# Mutating a minibinder against an ArsR-type protein

The target was an HTH arsR-type domain-containing protein from Chloroflexota.

Target sequence: MSSPIIKLSELLTCMSQPARIQILLGIGTQEACVCHLEAALGMSQASISQHLMILRKSNLVVTRRDGRHIFYSLGKPALLDVYKLVAITYGIDLNGLENLTFTPIPDCPCPQCNIEADQK

Starting binder: PSEENIMLSLAIFAAAVVEDLSEKEVEELADEVAEEAFPDDPEAQERFKRLHRRLAAELFRMVRRRRGASQ

Backbone model:
């Protein structure tokens, strides 16, 4: 029988990296492409893609292909509640860090940003 | 000390989410973790499990709120 503490340690290592926390919280309950996350988080596209690959291998994000775009979402949205429980326990304010995909970003080329801006 | 126990409990919840564990499976995992972390100290095991159940109640409330009342 494998050690449950070792398995928990590996999961926490994946979840605790600051960039991956930003990505997961930023996606939130919606979905995002890499270019949206780049614009929203100020991280390079290469860095975001590398972190998303790690998150996908750990089953923390899933993908949906729409033409040439790949959209990432949380495979288990309840993971957000785990982060919120951590924040409540330690008195950490997560305001401004969650669900960054709801707001269209100027100059973001993804269809998500252009579609909502044009329909008004 | 207690911060490490909180982190260990939170890790159990993260695993429960990722592995889609039932409430019973989560409780069994918490028992195994308590025995591994405090092998010679049944009082420490019970303190950990009590903390874990308190955090679980809070997590369940959050999950229920996010899912809303639509059934």

The structures and binding effects described here may be plausible, but all were predicted, not measured.

## Round 1: R66K

Replacing the binder's R66 with lysine was predicted to impair binding. From helix 3, arginine had rested against target P77 and formed a salt bridge with D81. Lysine kept the charge, but the variant could not be placed reliably, suggesting that arginine's reach or broader tip mattered here. The starting design remained the baseline.

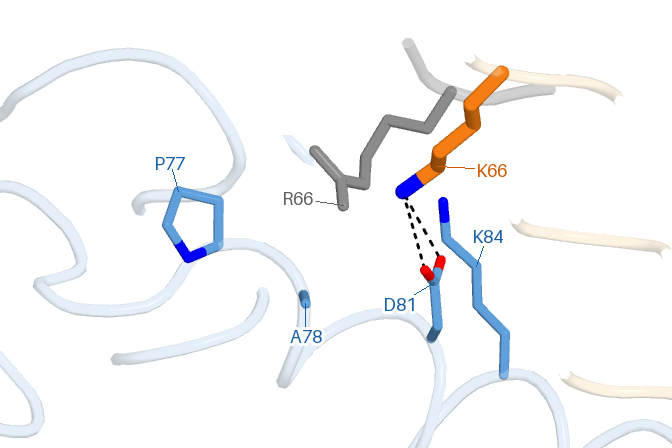
R66K beside target P77, A78, D81 and K84, with the old side chain gray, the new one orange and target residues blue. Dashes in these pictures mark polar contacts in a single prediction; a bond that most other predictions lack is treated as absent in the text.

## Round 2: A11G

A11G, in binder helix 1, ranked higher and became the baseline. Alanine had sat against target L8 and L12, whereas glycine only grazed that patch. Elsewhere, binder L8 and V33 reached target I5, and binder D20 gained a salt bridge with target K76. Removing a methyl group may have let the binder settle more snugly.

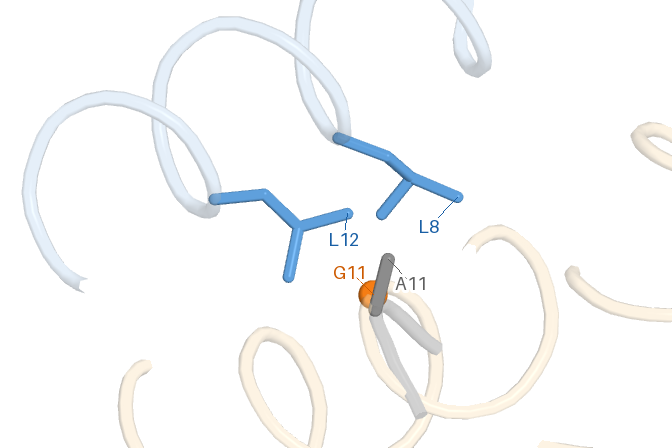
A11G beside target L8 and L12.

## Round 3: A15Y

One turn along the helix, A15Y came out ahead in the prediction and was kept. Alanine had scarcely reached target L8 and L11, but tyrosine lay against K7 and L8, probably covering more nonpolar surface.

Other contacts shifted too. Binder N5 gained packing and a backbone hydrogen bond with target Y90, and binder I6 traded target T89 for I92. Binder L8 and L10 lost touch with target I5 and L85, respectively.

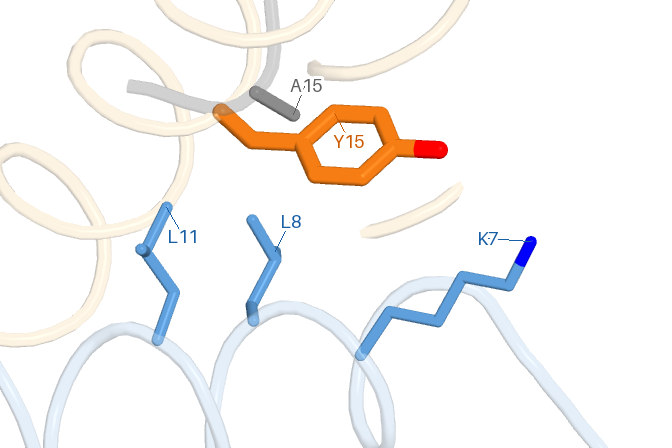
A15Y beside target K7, L8 and L11.

## Round 4: S9F

The predicted effect of S9F, also in helix 1, was strongly negative. Serine had nestled against target Y90 and hydrogen-bonded to it, while the variant had no dependable binding position. Phenylalanine lacks the hydroxyl for that bond and may also have been too bulky.

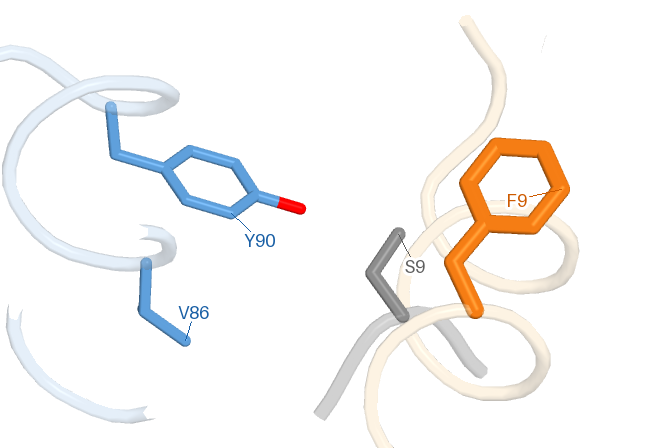
S9F beside target V86 and Y90.

## Round 5: E32K and M62L

Together, E32K and M62L ranked about level with the baseline and were not kept. Binder position 32, in helix 2, made no lasting contact with either charge. In helix 3, leucine retained methionine's contact with target D81 but lost L85. Binder L29 meanwhile reached target L8, possibly offsetting that loss.

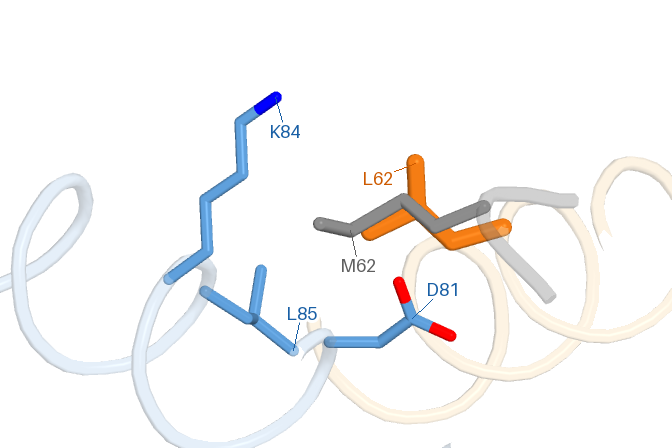
M62L beside target D81, K84 and L85.

## Round 6: L51K

L51K, in helix 3, had little predicted effect, and the baseline stood. Leucine had only brushed target Y90, and lysine found no steady partner. The contacts of binder N5 with target Y90 and binder I6 with target I92 also disappeared, apparently at little cost.

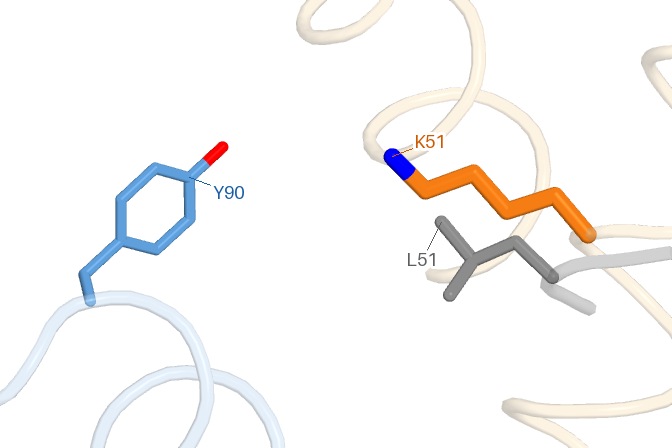
L51K beside target Y90.

## Round 7: R66K

On a baseline now carrying A11G and A15Y, R66K ranked about the same and was not adopted. Lysine lost arginine's packing against target P77 and L80 but preserved the salt bridge to D81. Both side chains sat near the target's like-charged K84. The helix 1 mutations may have made this swap easier to tolerate than in round 1.

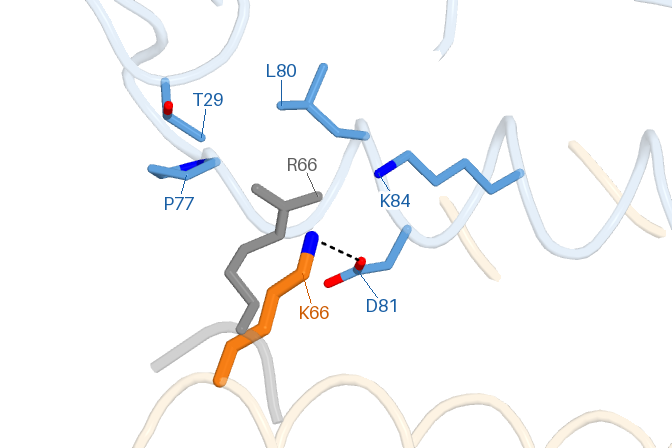
R66K beside target T29, P77, L80, D81 and K84.

## Round 8: S9M and R66I

The pair S9M and R66I came out far behind in the prediction, with no trustworthy placement on the target. Methionine could not supply serine's hydroxyl to target Y90, nor could isoleucine form arginine's salt bridge with target D81. Either loss, or both, could have been responsible.

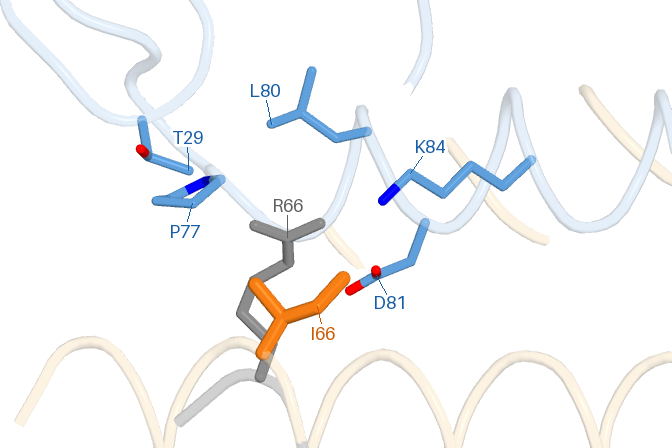
R66I, overlaid on the baseline's pose, beside target T29, P77, L80, D81 and K84.

## Round 9: I6R and E36Q

Combining I6R with E36Q was predicted to impair binding severely, and left the complex's arrangement uncertain. Binder I6 had leaned on target Y90 and I92, whereas binder E36, in helix 2, had no stable contact in this baseline. Putting a charge against that hydrophobic patch seemed the likelier cause, though neither mutation was tested alone.

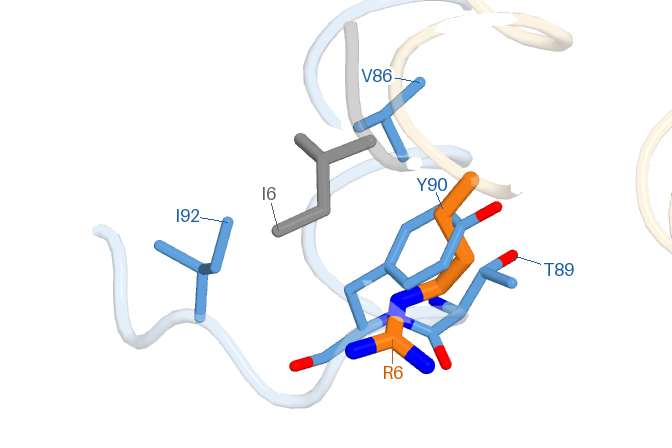
I6R, overlaid on the baseline's pose, beside target V86, T89, Y90 and I92.

## Round 10: L29M

L29M, in helix 2, ranked far lower. Leucine had made no consistent target contact, while methionine reached target L8. Along helix 1, binder E3, I6 and L10 picked up target Y90, T89 and L85, respectively, and the N5 and I6 contacts gained in round 3 vanished. These exchanges did not clearly explain so large a drop.

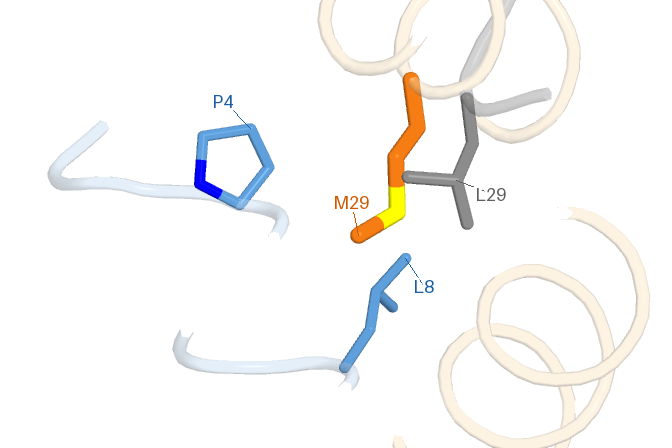
L29M beside target P4 and L8.

## Round 11: N5D

Near the start of helix 1, N5D had a strongly negative predicted effect. Aspartate lost asparagine's packing and backbone hydrogen bond with target Y90, and binder I6 slipped from target I92 to T89. Unlike in round 6, binder S9 also lost its hydrogen bond and packing with Y90. The new charge may have loosened the wider grip on that tyrosine.

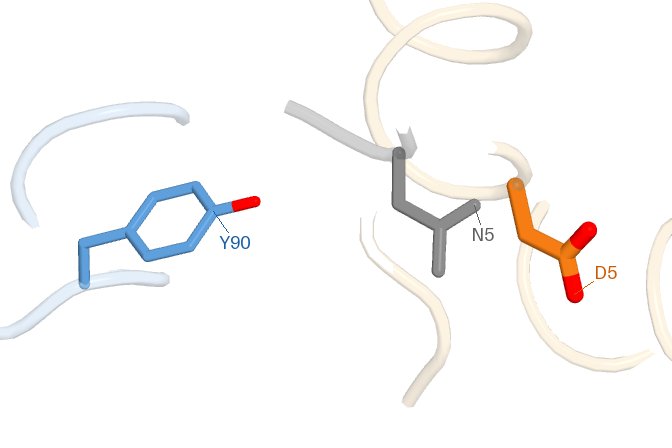
N5D beside target Y90.

## Round 12: I12T and E32F

With I12T and E32F, the design ranked far lower and could not be positioned with confidence. Binder I12 had lightly touched target L8, and binder E32 had no regular partner. Threonine made a helix 1 site more polar while phenylalanine added a bulky ring to helix 2, and their effects could not be separated.

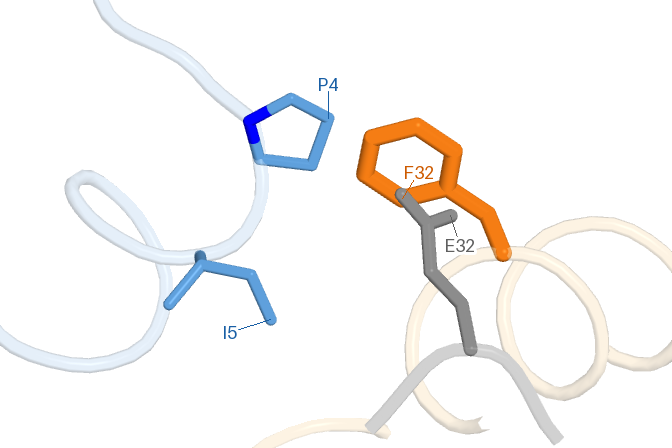
E32F beside target P4 and I5.

## Round 13: Y15Q and R66T

Y15Q and R66T together fell far behind in the prediction. Glutamine touched target L8 and L11, where tyrosine had covered K7 and L8. Threonine gave up arginine's contacts with target P77 and L80 and its salt bridge to D81. Helix 1's contact shifts from round 3 also reversed. Losing the ring and losing the charge may both have contributed.

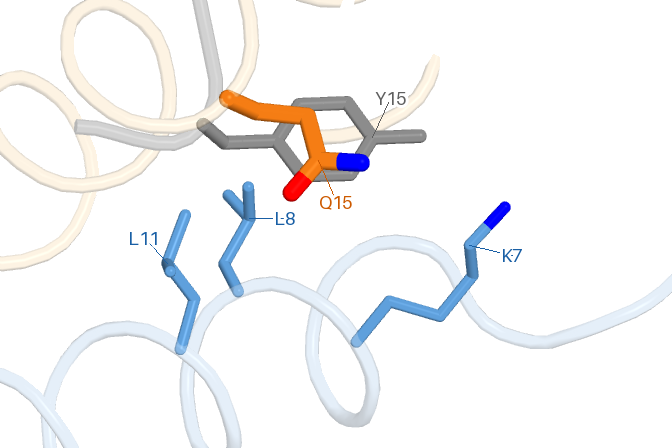
Y15Q beside target K7, L8 and L11.

## Round 14: I12V

Trimming one carbon with I12V was predicted to impair binding. Valine skimmed target L8 just as isoleucine had, so the direct contact offered no explanation. Binder L10 gained target L85, while binder N5 and I6 lost target Y90 and I92, respectively. Isoleucine's extra bulk may have helped position helix 1.

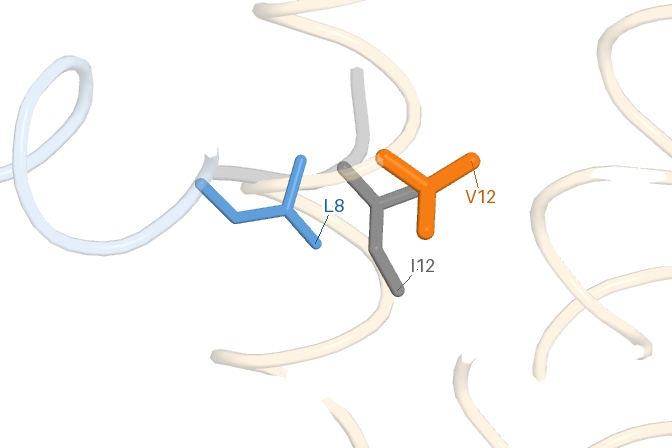
I12V beside target L8.

## Round 15: P1S and V18L

P1S and V18L were jointly predicted to improve binding, and both entered the baseline. At the binder's tip, proline had grazed target Y90, and serine made no lasting contact. In helix 1, valine had reached only target L11, but the longer leucine also met L60 and L79. Binder L10, V33 and E36 gained target M15, P4 and S3, respectively.

Better filling of a hydrophobic pocket was a plausible cause, although V18L was never tested alone.

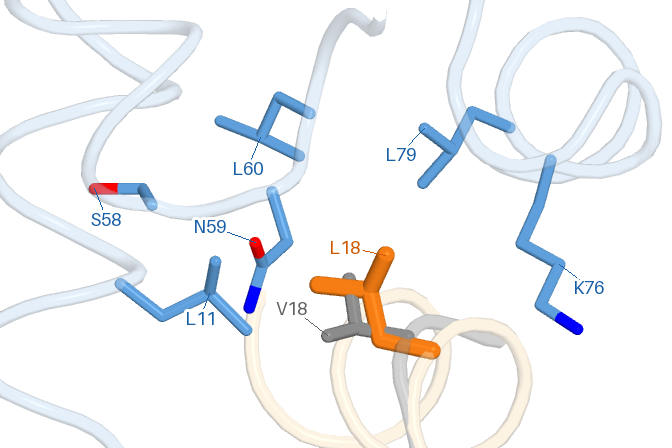
V18L beside target L11, S58, N59, L60, K76 and L79.

## Round 16: R66T

On its own, R66T ranked far below the new baseline. Short, neutral threonine hardly reached target D81, losing both the salt bridge and the packing against P77. Binder L10 and M62 gained contacts around target K84 to V86, while N5 and I6 lost those from round 3. Set beside the milder lysine results, this suggested a need for a long, positive side chain.

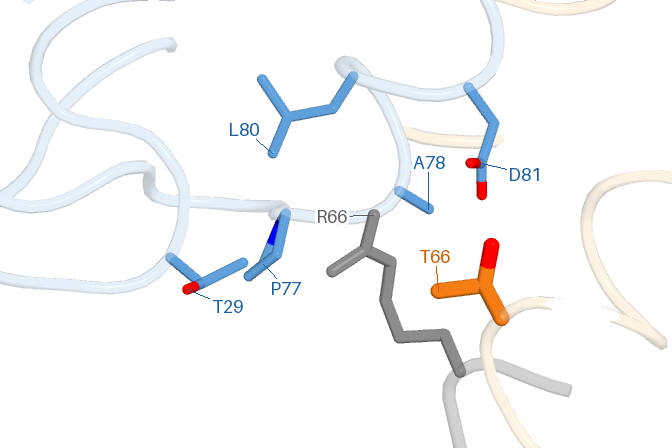
R66T beside target T29, P77, A78, L80 and D81.

## Round 17: L51K

Repeated on the updated baseline, L51K came out roughly even in the prediction and was not kept. Leucine's faint contacts with target T89 and Y90 disappeared, as did the N5 and I6 contacts lost in round 6. Binder L10 and V63 gained target V86 and D81, respectively. Position 51 again looked peripheral.

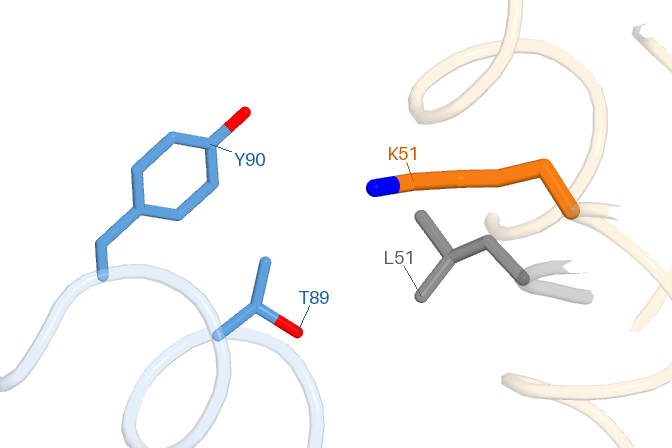
L51K beside target T89 and Y90.

## Round 18: E4K

Reversing a helix 1 charge with E4K left the ranking about unchanged, and the baseline stayed. Neither glutamate nor lysine engaged the target steadily, which probably explained the tolerance.

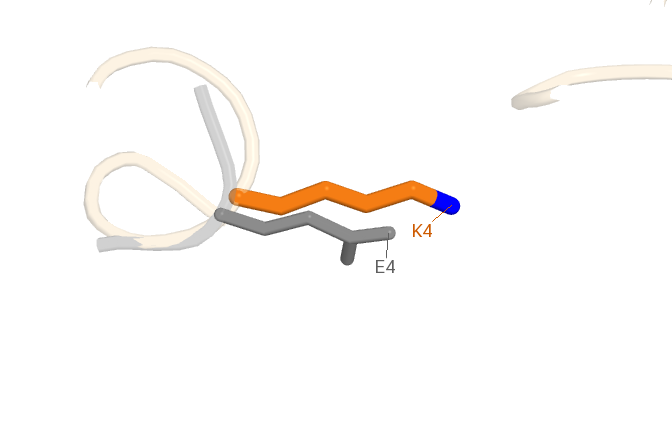
E4K, with no target residue close enough to draw.

## Round 19: I12E

The predicted effect of I12E was sharply negative. Isoleucine had only a glancing contact with target L8, yet the glutamate variant yielded no reliable complex. A charge may have been poorly tolerated near that leucine, or may have disturbed the binder's own packing. Every variant that made this position smaller or more polar ranked lower.

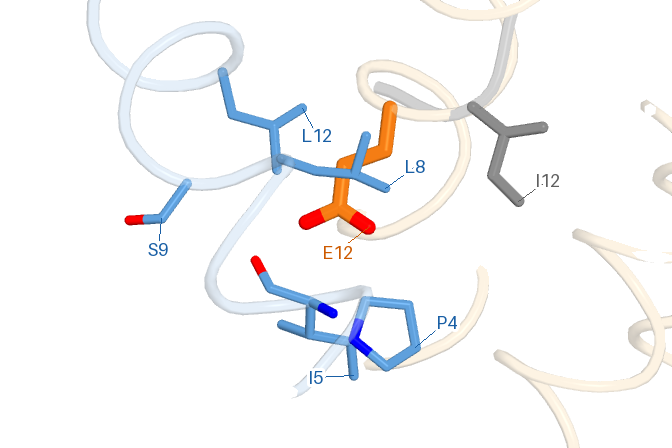
I12E, overlaid on the baseline's pose, beside target P4, I5, L8, S9 and L12.

## What this target wants from a binder

The best design came from round 15 and carried P1S, A11G, A15Y and V18L. It ranked far higher than the start, with a confidently predicted interface.

Final binder: SSEENIMLSLGIFAYAVLEDLSEKEVEELADEVAEEAFPDDPEAQERFKRLHRRLAAELFRMVRRRRGASQ

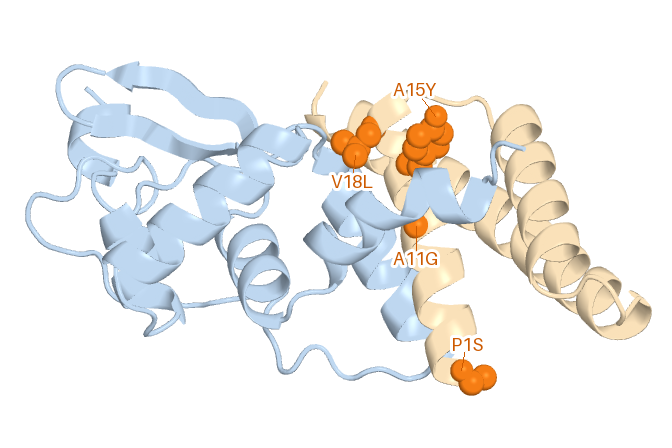
The final complex, with the target pale blue, the binder pale orange and side chains that differ from the start as orange spheres.

The predictions favored a largely hydrophobic face on binder helix 1, with side chains sized to fit: glycine at 11, tyrosine at 15 against target L8, and probably leucine at 18 among target L11, L60 and L79. Binder M7, L10, F13, A14 and V17 extended this face, while L55, L59 and M62 gathered around target L85. From helix 2, V33 and E36 met target P4 and I5.

Around that core, the predictions favored neutral N5 and small, hydrogen-bonding S9 on the binder beside target Y90, with hydrophobic I6 next to them. Binder D20 paired with target K76. Target D81 was best served by a long, positive residue at binder position 66, most consistently arginine.

Binder positions 4 and 51 tolerated lysine without benefit. The predictions argued against aspartate at 5, bulk at 9, smaller or polar residues at 12, methionine at 29, short neutral residues at 66 and, less certainly, a charge at 6. They favored keeping binder I12 and L29 even though both had little contact with the target.